The surface that the binder covers is a mixed one, spread over strands, helices and loops, where aromatic and aliphatic side chains lie among charged ones of both signs. It belongs to a nuclear transport factor 2 family protein from Alphaproteobacteria, and the sequence shown may be just one domain.

Target: MLRAAAISALLAISSAHAGDKTNDAIAAAVFDYFDGQGERSAERLNRAFSAEHARMIGVLKDDGETVVRTWEMEDTIANWSKGDPITDERTGKIVSMNVVDDRLAVVLFDSNGRFLDALTLAKVGEDWKIMSKVFIVQE

Starting binder, a 67-residue minibinder: EKKLKFKDLTPKEIKEIVYDGQEMGASEEEVLEFIEKEKGSSKGKIKMTKKDLVQEVVDRILKERKK

Predicted starting complex, target first:
């Protein structure tokens, strides 16, 4: 009983710790994006995104009609990096995270109560990188 | 619910519009230039929600950048 319970607890702790490290790395990449925006940090933003491959797609309204816009991430990072750091409170929240085989993740992210992002991440080498951001403006 | 006019935007409101515009791919400079332009126009007197005001700014900027 005691030895079996201790082994199960150690395995559960080890398994949970391994999963937490992956989730923490994904969250770190997501917050490199969100906090990089606020800090105007090209370094954090380029760490978060695979800038040469990633796309940002917005599903927006134009005179009441739905339109879809696509941005290249290199240009977008440059724009986000301009100006003074944002000093107002900004709150980002991971709504959900799904990870497959320590290689692919999908994160739903609430950006400051203004945007809802669908982020796709992949492990590139040893780093988790955002490969796409699709967003809507929150109602 | 709260309605705003371009001509009456406070510094805090302008900052929020800039933040939202940047999320949608506009630069700070583009947003500020557009806000200044709209302050001087007849549209600057029209009341709209902050959400609609942000959308108007971004839509116009992105249309002007379209290739």
């Amino acid at each position: 009983m005691l030895r079996a319970a201790a082994i199960s607890a150690l395995l559960a702790i080890s398994s949970a710790h391994a999963g937490d490290k992956t989730n923490d790395a994904i969250a770190a990449a997501v917050f490199d994006y969100f906090d990089g925006q606020g800090e105007r940090s090209a370094e954090r933003l380029n760490r978060a995104f695979s800038a040469e491959h990633a796309r940002m797609i917005g599903v927006l309204k134009d005179d009441g009609e739905t339109v879809v816009r696509t941005w290249e991430m290199e240009d977008t990072i440059a724009n986000w990096s301009k100006g003074d750091p944002i000093t107002d409170e900004r709150t980002g929240k991971i709504v959900s995270m799904n990870v497959v085989d320590d290689r692919l993740a999908v994160v739903l992210f609430d950006s400051n109560g203004r945007f809802l992002d669908a982020l796709t991440l992949a492990k590139v080498g040893e780093d988790w990188k955002i490969m796409s951001k699709v967003f809507i403006v929150q109602e | 619910e709260k309605k705003l006019k371009f001509k009456d935007l406070t510094p805090k409101e302008i900052k929020e519009i800039v933040y939202d515009g940047q999320e949608m791919g506009a630069s700070e400079e583009e947003v500020l230039e557009f806000i200044e332009k709209e302050k001087g126009s007849s549209k600057g007197k029209i009341k709209m929600t902050k959400k609609d005001l942000v959308q108007e700014v971004v839509d116009r900027i992105l249309k002007e950048r379209k290739k």

Every structure and outcome here comes from computer prediction, with nothing measured in a laboratory. Each variant is built on the working design, meaning the best so far, and compared with it. We begin with the starting binder, which cannot be placed on the target with confidence.

Q: Binder Glu23, in helix 1, has no contacts we can trust yet. Does p.Glu23Asp disrupt association with the target?

A: Yes, predicted association weakens, and we keep the starting binder. Aspartate offers the same charge with less reach, but the placement remains uncertain, so no contact explains the loss.

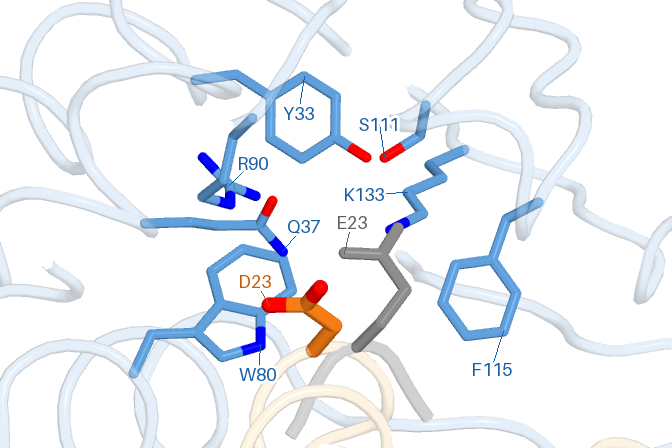
Close-up of p.Glu23Asp near target Trp80, Arg90 and Phe115, with the old side chain gray, the new one orange and target residues blue. Each close-up shows one of several predicted models, with close polar atoms joined by dashes; the text follows the consensus of the predictions, so the two can differ.

Q: Binder Ser27, in a loop, likewise has no known partner. Does p.Ser27Pro together with p.Glu23Asp favour or disfavour binding?

A: The pair disfavours predicted binding and is dropped. Proline restricts the backbone, but with the complex still unresolved we cannot say what it contributes.

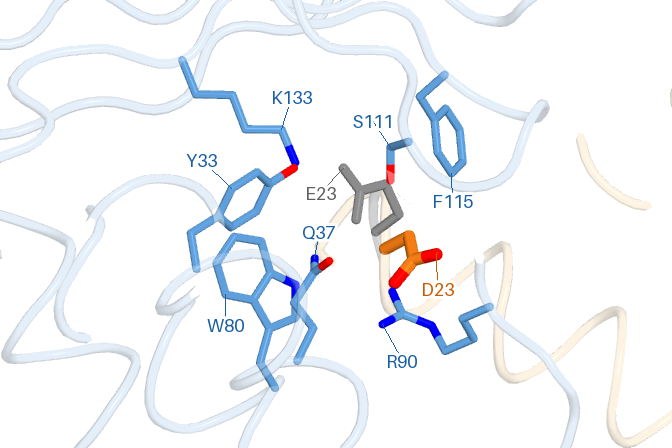
The p.Glu23Asp replacement of this pair, with target Trp80, Arg90 and Phe115.

Q: Suppose the working design acquires p.Lys50Ala, at a helix 3 position whose contacts are also unknown. Which way does binding move?

A: Probably nowhere; the prediction stays flat, and Lys50 remains. Removing this positive charge does not settle the binder onto the target.

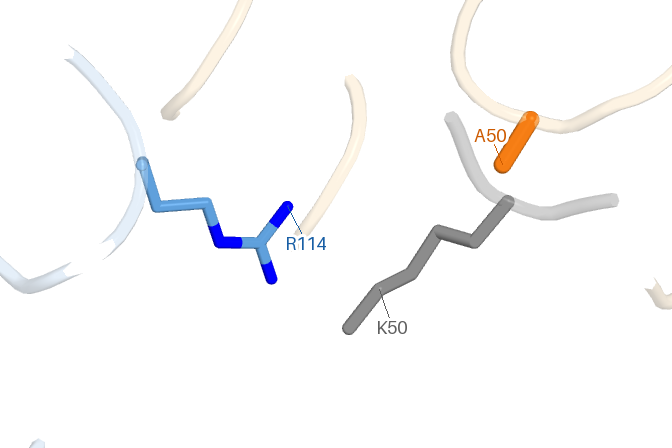
The p.Lys50Ala replacement, with target Arg114.

Q: I'm curious about binder Asp59, in helix 3 and so far without a reliable partner. Does p.Asp59Asn leave the target bound more firmly?

A: Yes, more firmly in the prediction, and this becomes the working design. We now have a credible complex, in which Asn59 hydrogen bonds to target Arg69 and the backbone of Lys61 while resting against Asp62. The likely reason is that a neutral amide can both donate and accept hydrogen bonds, and escapes the repulsion an aspartate would feel beside target Asp62.

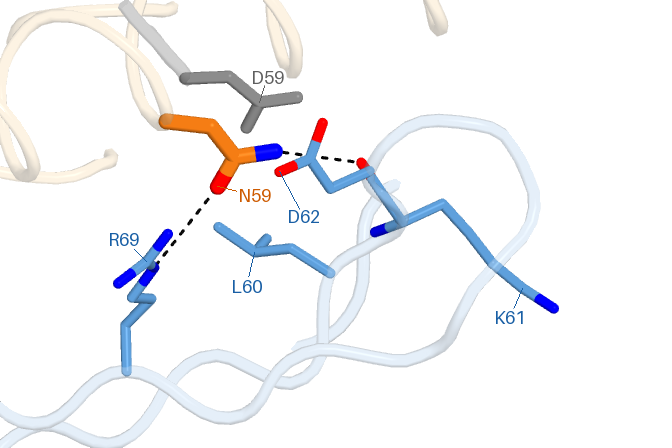
The p.Asp59Asn replacement, with target Lys61, Asp62 and Arg69.

Q: Binder Glu23 now hydrogen bonds to target Tyr33, Gln37 and Ser111, lies against Phe115, and forms a salt bridge with Lys133, close to the like-charged Asp117. Binder Leu62, in helix 3, rests on target Arg69 and Trp71. Rank p.Glu23Asp plus p.Leu62Phe against the working design: which binds more strongly?

A: The variant is predicted to be stronger, and both replacements carry forward. Asp23 keeps Phe115, pairs with Arg90 instead, and hydrogen bonds through its backbone to Trp80; Phe62 keeps leucine's partners. Escaping Asp117 may help, as may the broader ring, but neither replacement can take the credit alone. Notice that Asp23 fares worse on the starting binder, so context appears to matter.

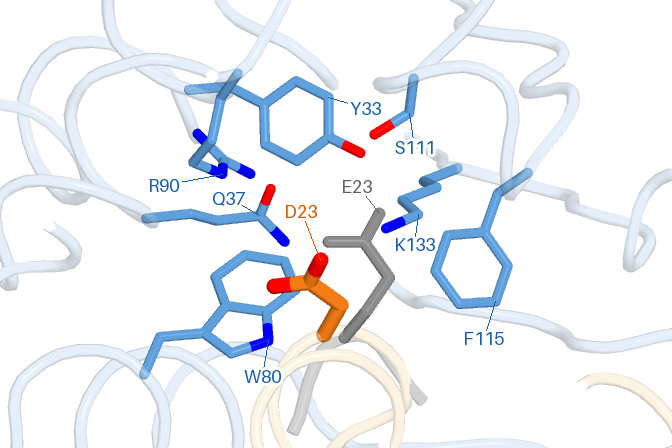
The p.Glu23Asp replacement of this pair, with target Tyr33, Trp80, Arg90, Phe115 and Lys133.

Q: Binder Gln55, in helix 3, hydrogen bonds to the backbone of target Lys61 and leans on Val137. Given p.Gln55Trp, would the binder hold on more firmly?

A: No, far less firmly by prediction, so Gln55 stays. The complex becomes uncertain again. Tryptophan probably cannot reproduce the amide's hydrogen bond in the space available.

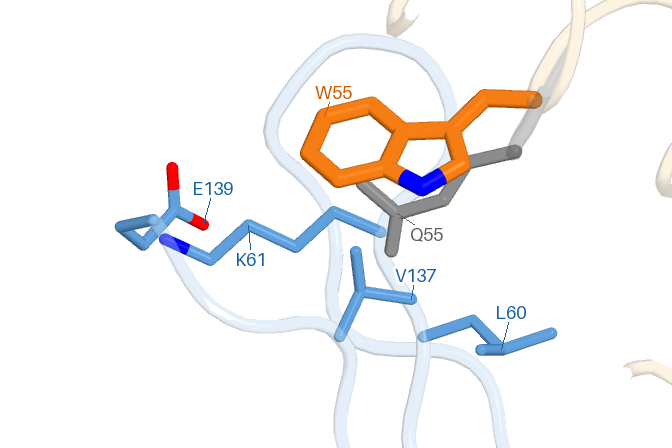
The p.Gln55Trp replacement, with target Lys61, Val137 and Glu139.

Q: Binder Asp20, in helix 1, forms a salt bridge with target Arg114 and touches Phe115. Does p.Asp20Phe disrupt association?

A: No, predicted association is about unchanged, and we retain Asp20. Phe20 lies against Arg114, Phe115 and Val137, while binder Asp23 takes over the salt bridge and binder Lys50 is no longer close to Arg114. These adjustments plausibly offset the lost charge.

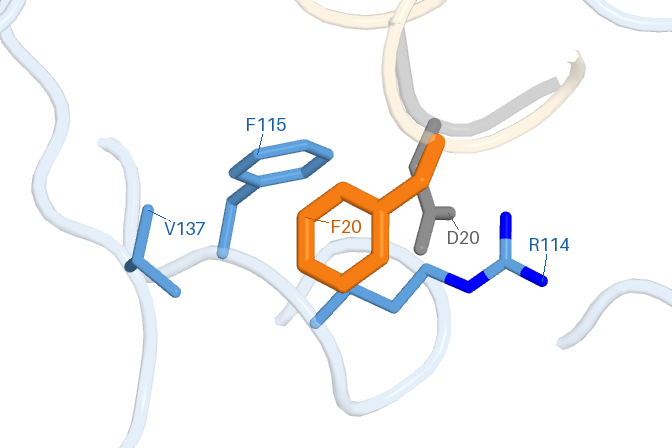
The p.Asp20Phe replacement, with target Arg114, Phe115 and Val137.

Q: Binder Lys66, near the end of helix 3, makes no lasting contact with the target. Does p.Lys66Ala favour or disfavour binding?

A: It favours predicted binding and joins the working design. Ala66 makes no lasting contact either, so the interface offers no explanation. Alanine's preference for helices is one possibility.

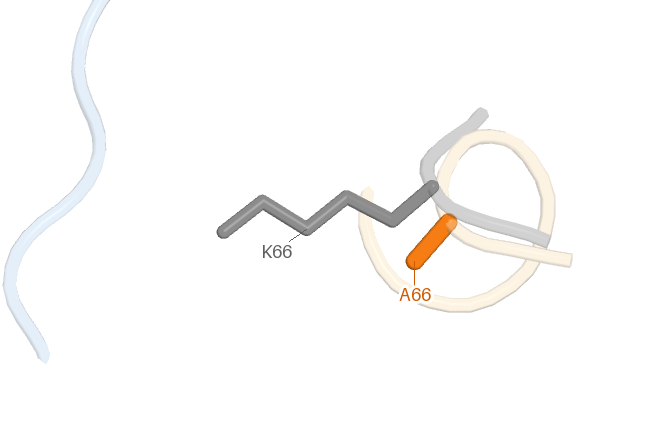
The p.Lys66Ala replacement, with no target residue near enough to draw.

Q: Return to binder Gln55, with its hold on the target's Lys61 backbone and Val137. If the working design acquires p.Gln55Gly, which way does binding move?

A: Sharply downward, the prediction says, and we keep glutamine. Gly55 only grazes Lys61, and may also loosen the helix. Since a larger and a smaller residue both fare badly, glutamine's particular reach and amide seem to matter.

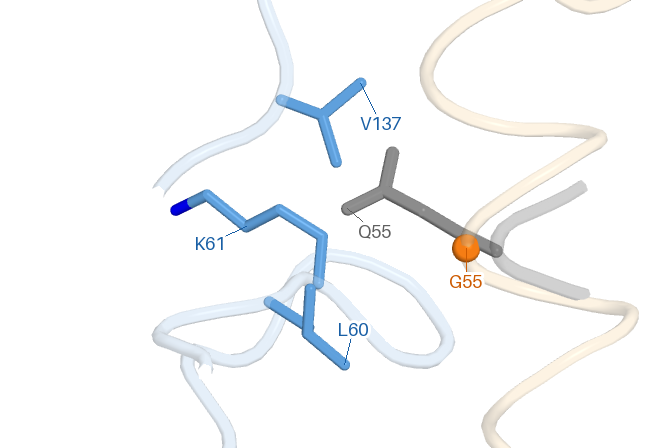
The p.Gln55Gly replacement, with target Leu60, Lys61 and Val137.

Q: Binder Asn59 hydrogen bonds to target Arg69 and the Lys61 backbone, and touches Asp62. I wonder, does p.Asn59Arg leave the target bound more firmly?

A: No, predicted binding is much weaker, and Asn59 stays. No dependable placement survives. Arginine might pair with Asp62, but it is long and would bring positive charge toward Arg69. With aspartate also poorer, this site seems to prefer a compact, neutral side chain.

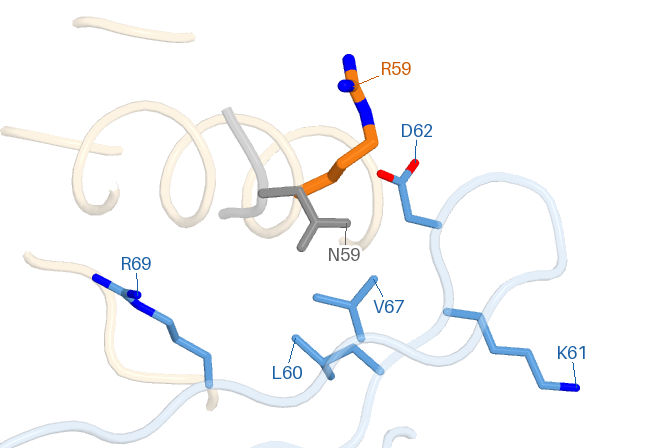
The p.Asn59Arg replacement, with target Lys61, Asp62, Val67 and Arg69.

Q: Binder Gly21, in helix 1, has no steady partner on the target. Rank p.Gly21Val against the working design: which binds more strongly?

A: The variant appears stronger in the prediction, and we adopt it. Val21 gains no steady partner, so any benefit is presumably indirect. A modest side chain may steady the helix that presents binder Asp20 and Asp23.

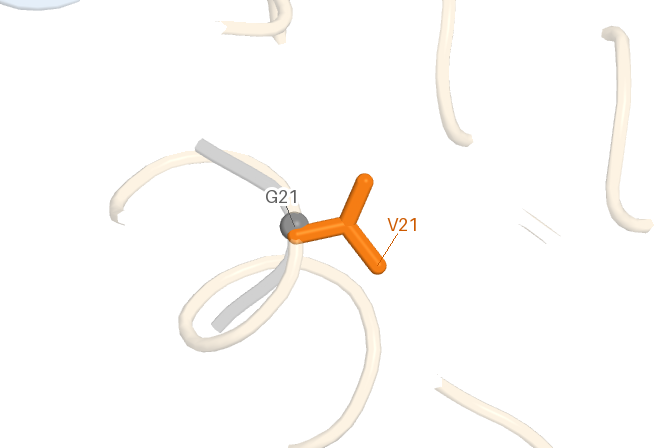
The p.Gly21Val replacement, with no target residue within drawing range.

Q: Binder Gly25, in the loop after helix 1, makes a backbone hydrogen bond to target Asn79. With p.Gly25Asn, would the binder hold on more firmly?

A: No, its predicted hold is far weaker, and Gly25 remains. The binder can no longer be placed reliably. This loop may need glycine's backbone freedom, or may pass too close to the target to fit a side chain.

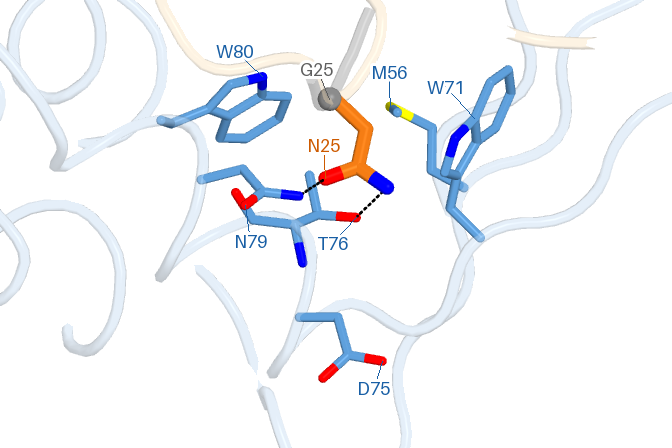
The p.Gly25Asn replacement, with target Trp71, Thr76, Asn79 and Trp80.

Q: Binder Asp23 pairs with target Arg90, touches Phe115, and makes backbone hydrogen bonds to Gln37 and Trp80. Does p.Asp23Val disrupt association?

A: Yes, predicted association is severely disrupted, so we keep Asp23. Val23 retains only the Phe115 contact. Even the backbone bonds disappear, suggesting that the acid helps position this whole stretch.

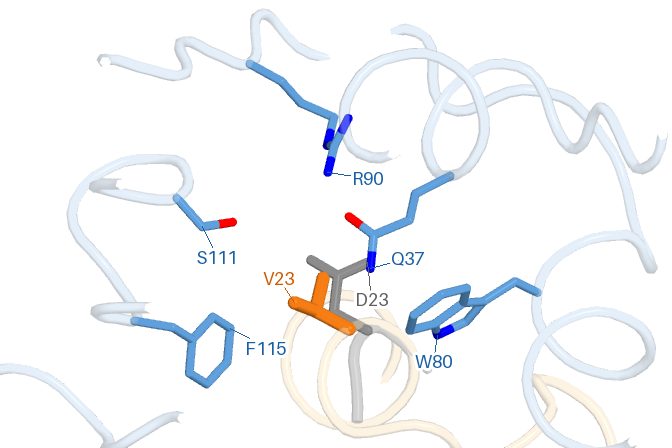
The p.Asp23Val replacement, with target Gln37, Trp80, Arg90 and Phe115.

Q: Binder Val21 has no sustained contact with the target. Does p.Val21Leu favour or disfavour binding?

A: It strongly disfavours predicted binding, and Val21 stays. The placement becomes doubtful, with no lost Val21 contact to blame. Perhaps valine fills a space within the binder that glycine leaves empty and leucine overfills.

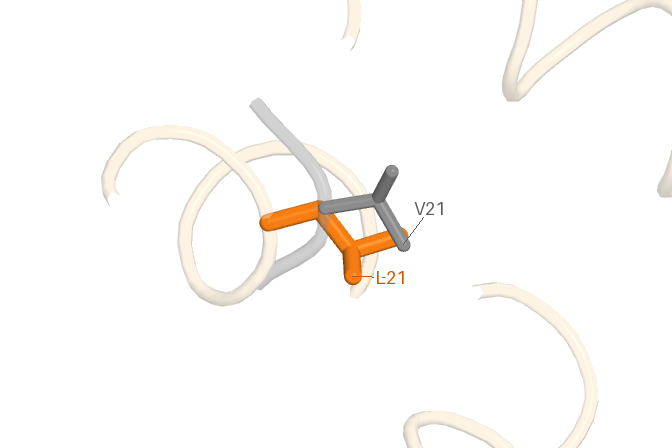
The p.Val21Leu replacement, with no target residue close enough to show.

Q: Binder Phe62 lies against target Arg69 and Trp71. Imagine the working design with p.Phe62Gln: which way does binding move?

A: Upward, according to the prediction, and Gln62 is carried forward. It keeps both contacts and adds a hydrogen bond to Trp71, which neither leucine's side chain nor phenylalanine's can offer. That bond probably outweighs the accompanying shifts, as binder Met24 leaves target Leu60 and binder Lys63 nears the like-charged Arg69.

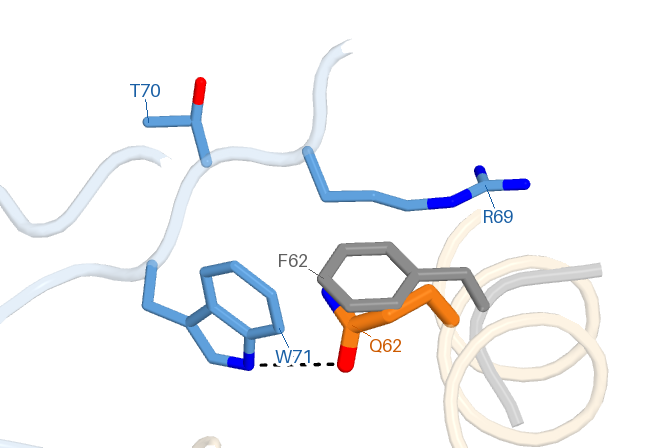
The p.Phe62Gln replacement, with target Arg69, Thr70 and Trp71.

Q: Binder Ala26, in the loop, just brushes target Asn79, and binder Lys50 sits near the positive target Arg114. I'm curious: do p.Ala26Met and p.Lys50Arg together leave the target bound more firmly?

A: No, less firmly in the prediction, and neither is kept. Met26 reaches Trp71, while Arg50 still faces a like charge. Binder Gln22 gains hydrogen bonds to the backbone of target Asn79 and Lys82, and binder Met24 regains Leu60. However, binder Gln62 loses its bond to Trp71, and binder Lys43 its salt bridge with target Asp63. Those losses may dominate, though we cannot assign them to either replacement.

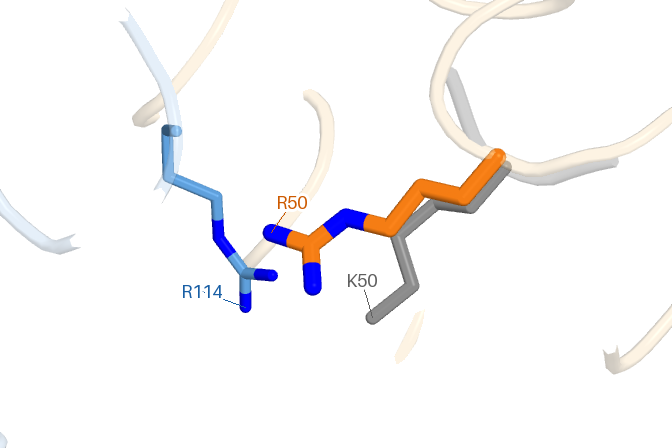
The p.Lys50Arg replacement of this pair, with target Arg114.

Q: Binder Ser27 makes only glancing contact with target Asn79 and Lys82. Rank p.Ser27Pro alone against the working design: which binds more strongly?

A: The working design is predicted to bind more strongly, and it stands. Pro27 settles against Asn79, and binder Asp20 against target Arg114, so the contacts do not explain the decline. Proline may constrain the loop awkwardly.

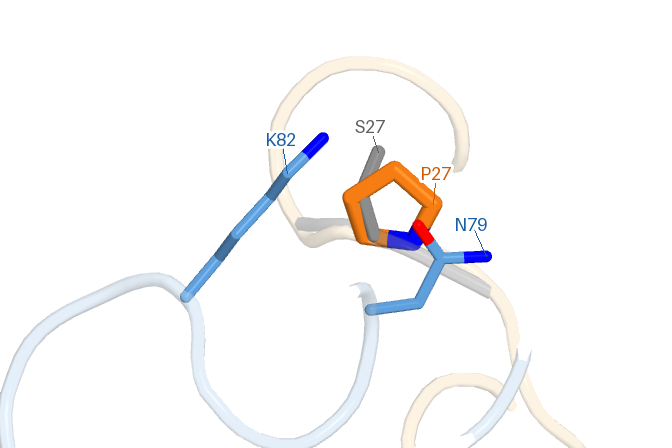
The p.Ser27Pro replacement, with target Asn79 and Lys82.

Q: Binder Asp52, in helix 3, has no regular contact with the target. Given p.Asp52Gln, would the binder hold on more firmly?

A: No, the computed hold is much weaker, and Asp52 stays. Gln52 has no regular contact either. Binder Asp20 and Met24 gain packing on target Arg114 and Leu60, but binder Gln62 loses its hydrogen bond to Trp71. Aspartate may stabilize the start of helix 3, although the contacts scarcely account for so large a fall.

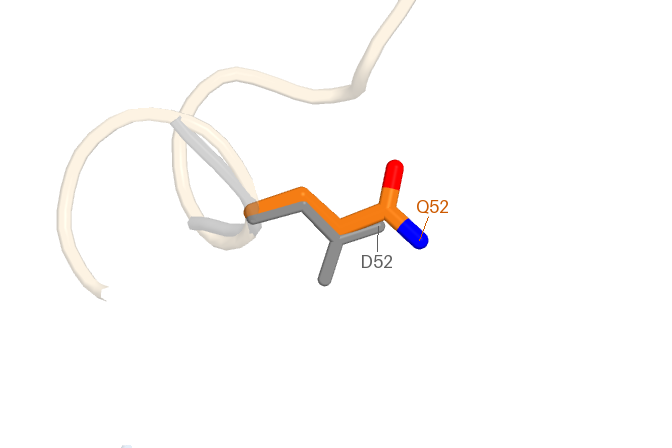
The p.Asp52Gln replacement, with no target residue near enough to appear.

Q: Binder Glu16, in helix 1, makes no persistent contact with the target. Does p.Glu16Asp disrupt association?

A: No, predicted association is essentially unaffected, and we keep Glu16. Asp16 lies near the like-charged target Asp88, apparently at little cost.

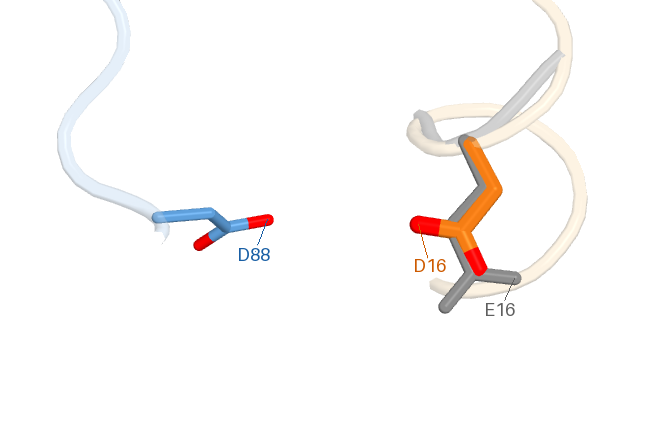
The p.Glu16Asp replacement, with target Asp88.

The best design overall therefore carries p.Gly21Val, p.Glu23Asp, p.Asp59Asn, p.Leu62Gln (by way of phenylalanine) and p.Lys66Ala. It is predicted to bind far better than the starting binder, with a confidently modelled interface.

Final binder: EKKLKFKDLTPKEIKEIVYDVQDMGASEEEVLEFIEKEKGSSKGKIKMTKKDLVQEVVNRIQKERAK

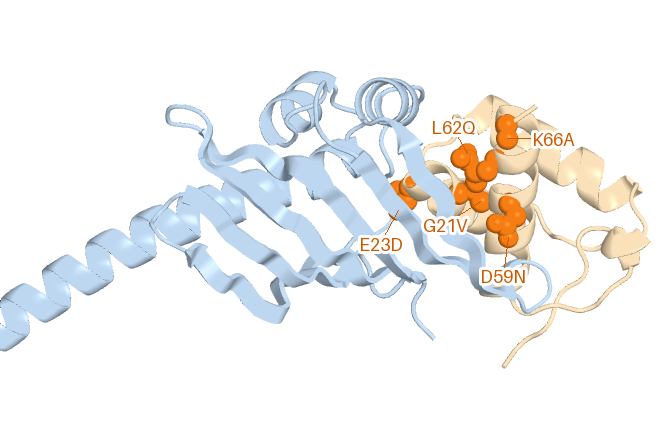
The whole final complex, with the target pale blue, the binder pale orange, and side chains that differ from the start as orange spheres.

So what does this target want? Along binder helix 3, the predictions favour neutral amides: Gln55 and Asn59 for the backbone of target Lys61, Asn59 also for Arg69, and Gln62 for Trp71. On helix 1 they favour a short acid at binder position 23, facing target Arg90, once Asn59 is present. Position 20 accepts either an acid or an aromatic ring beside target Arg114, and the loop favours Gly25 against target Asn79.

Untested but part of the modelled interface are binder Met24 on target Phe115 and Phe135, binder Tyr19 on target Ile86, binder Val58 on target Trp71, and salt bridges from binder Lys15, Lys43 and Lys63 to target Asp88, Asp63 and Asp62, respectively. Away from the contacts, the predictions favour Val21, Asp52 and Ala66 in the binder.

They argue against aspartate or arginine at binder position 59, tryptophan or glycine at 55, valine at 23, asparagine at 25, leucine at 21, proline at 27 and glutamine at 52. Throughout, they tend to reward well-placed polar groups more than added bulk.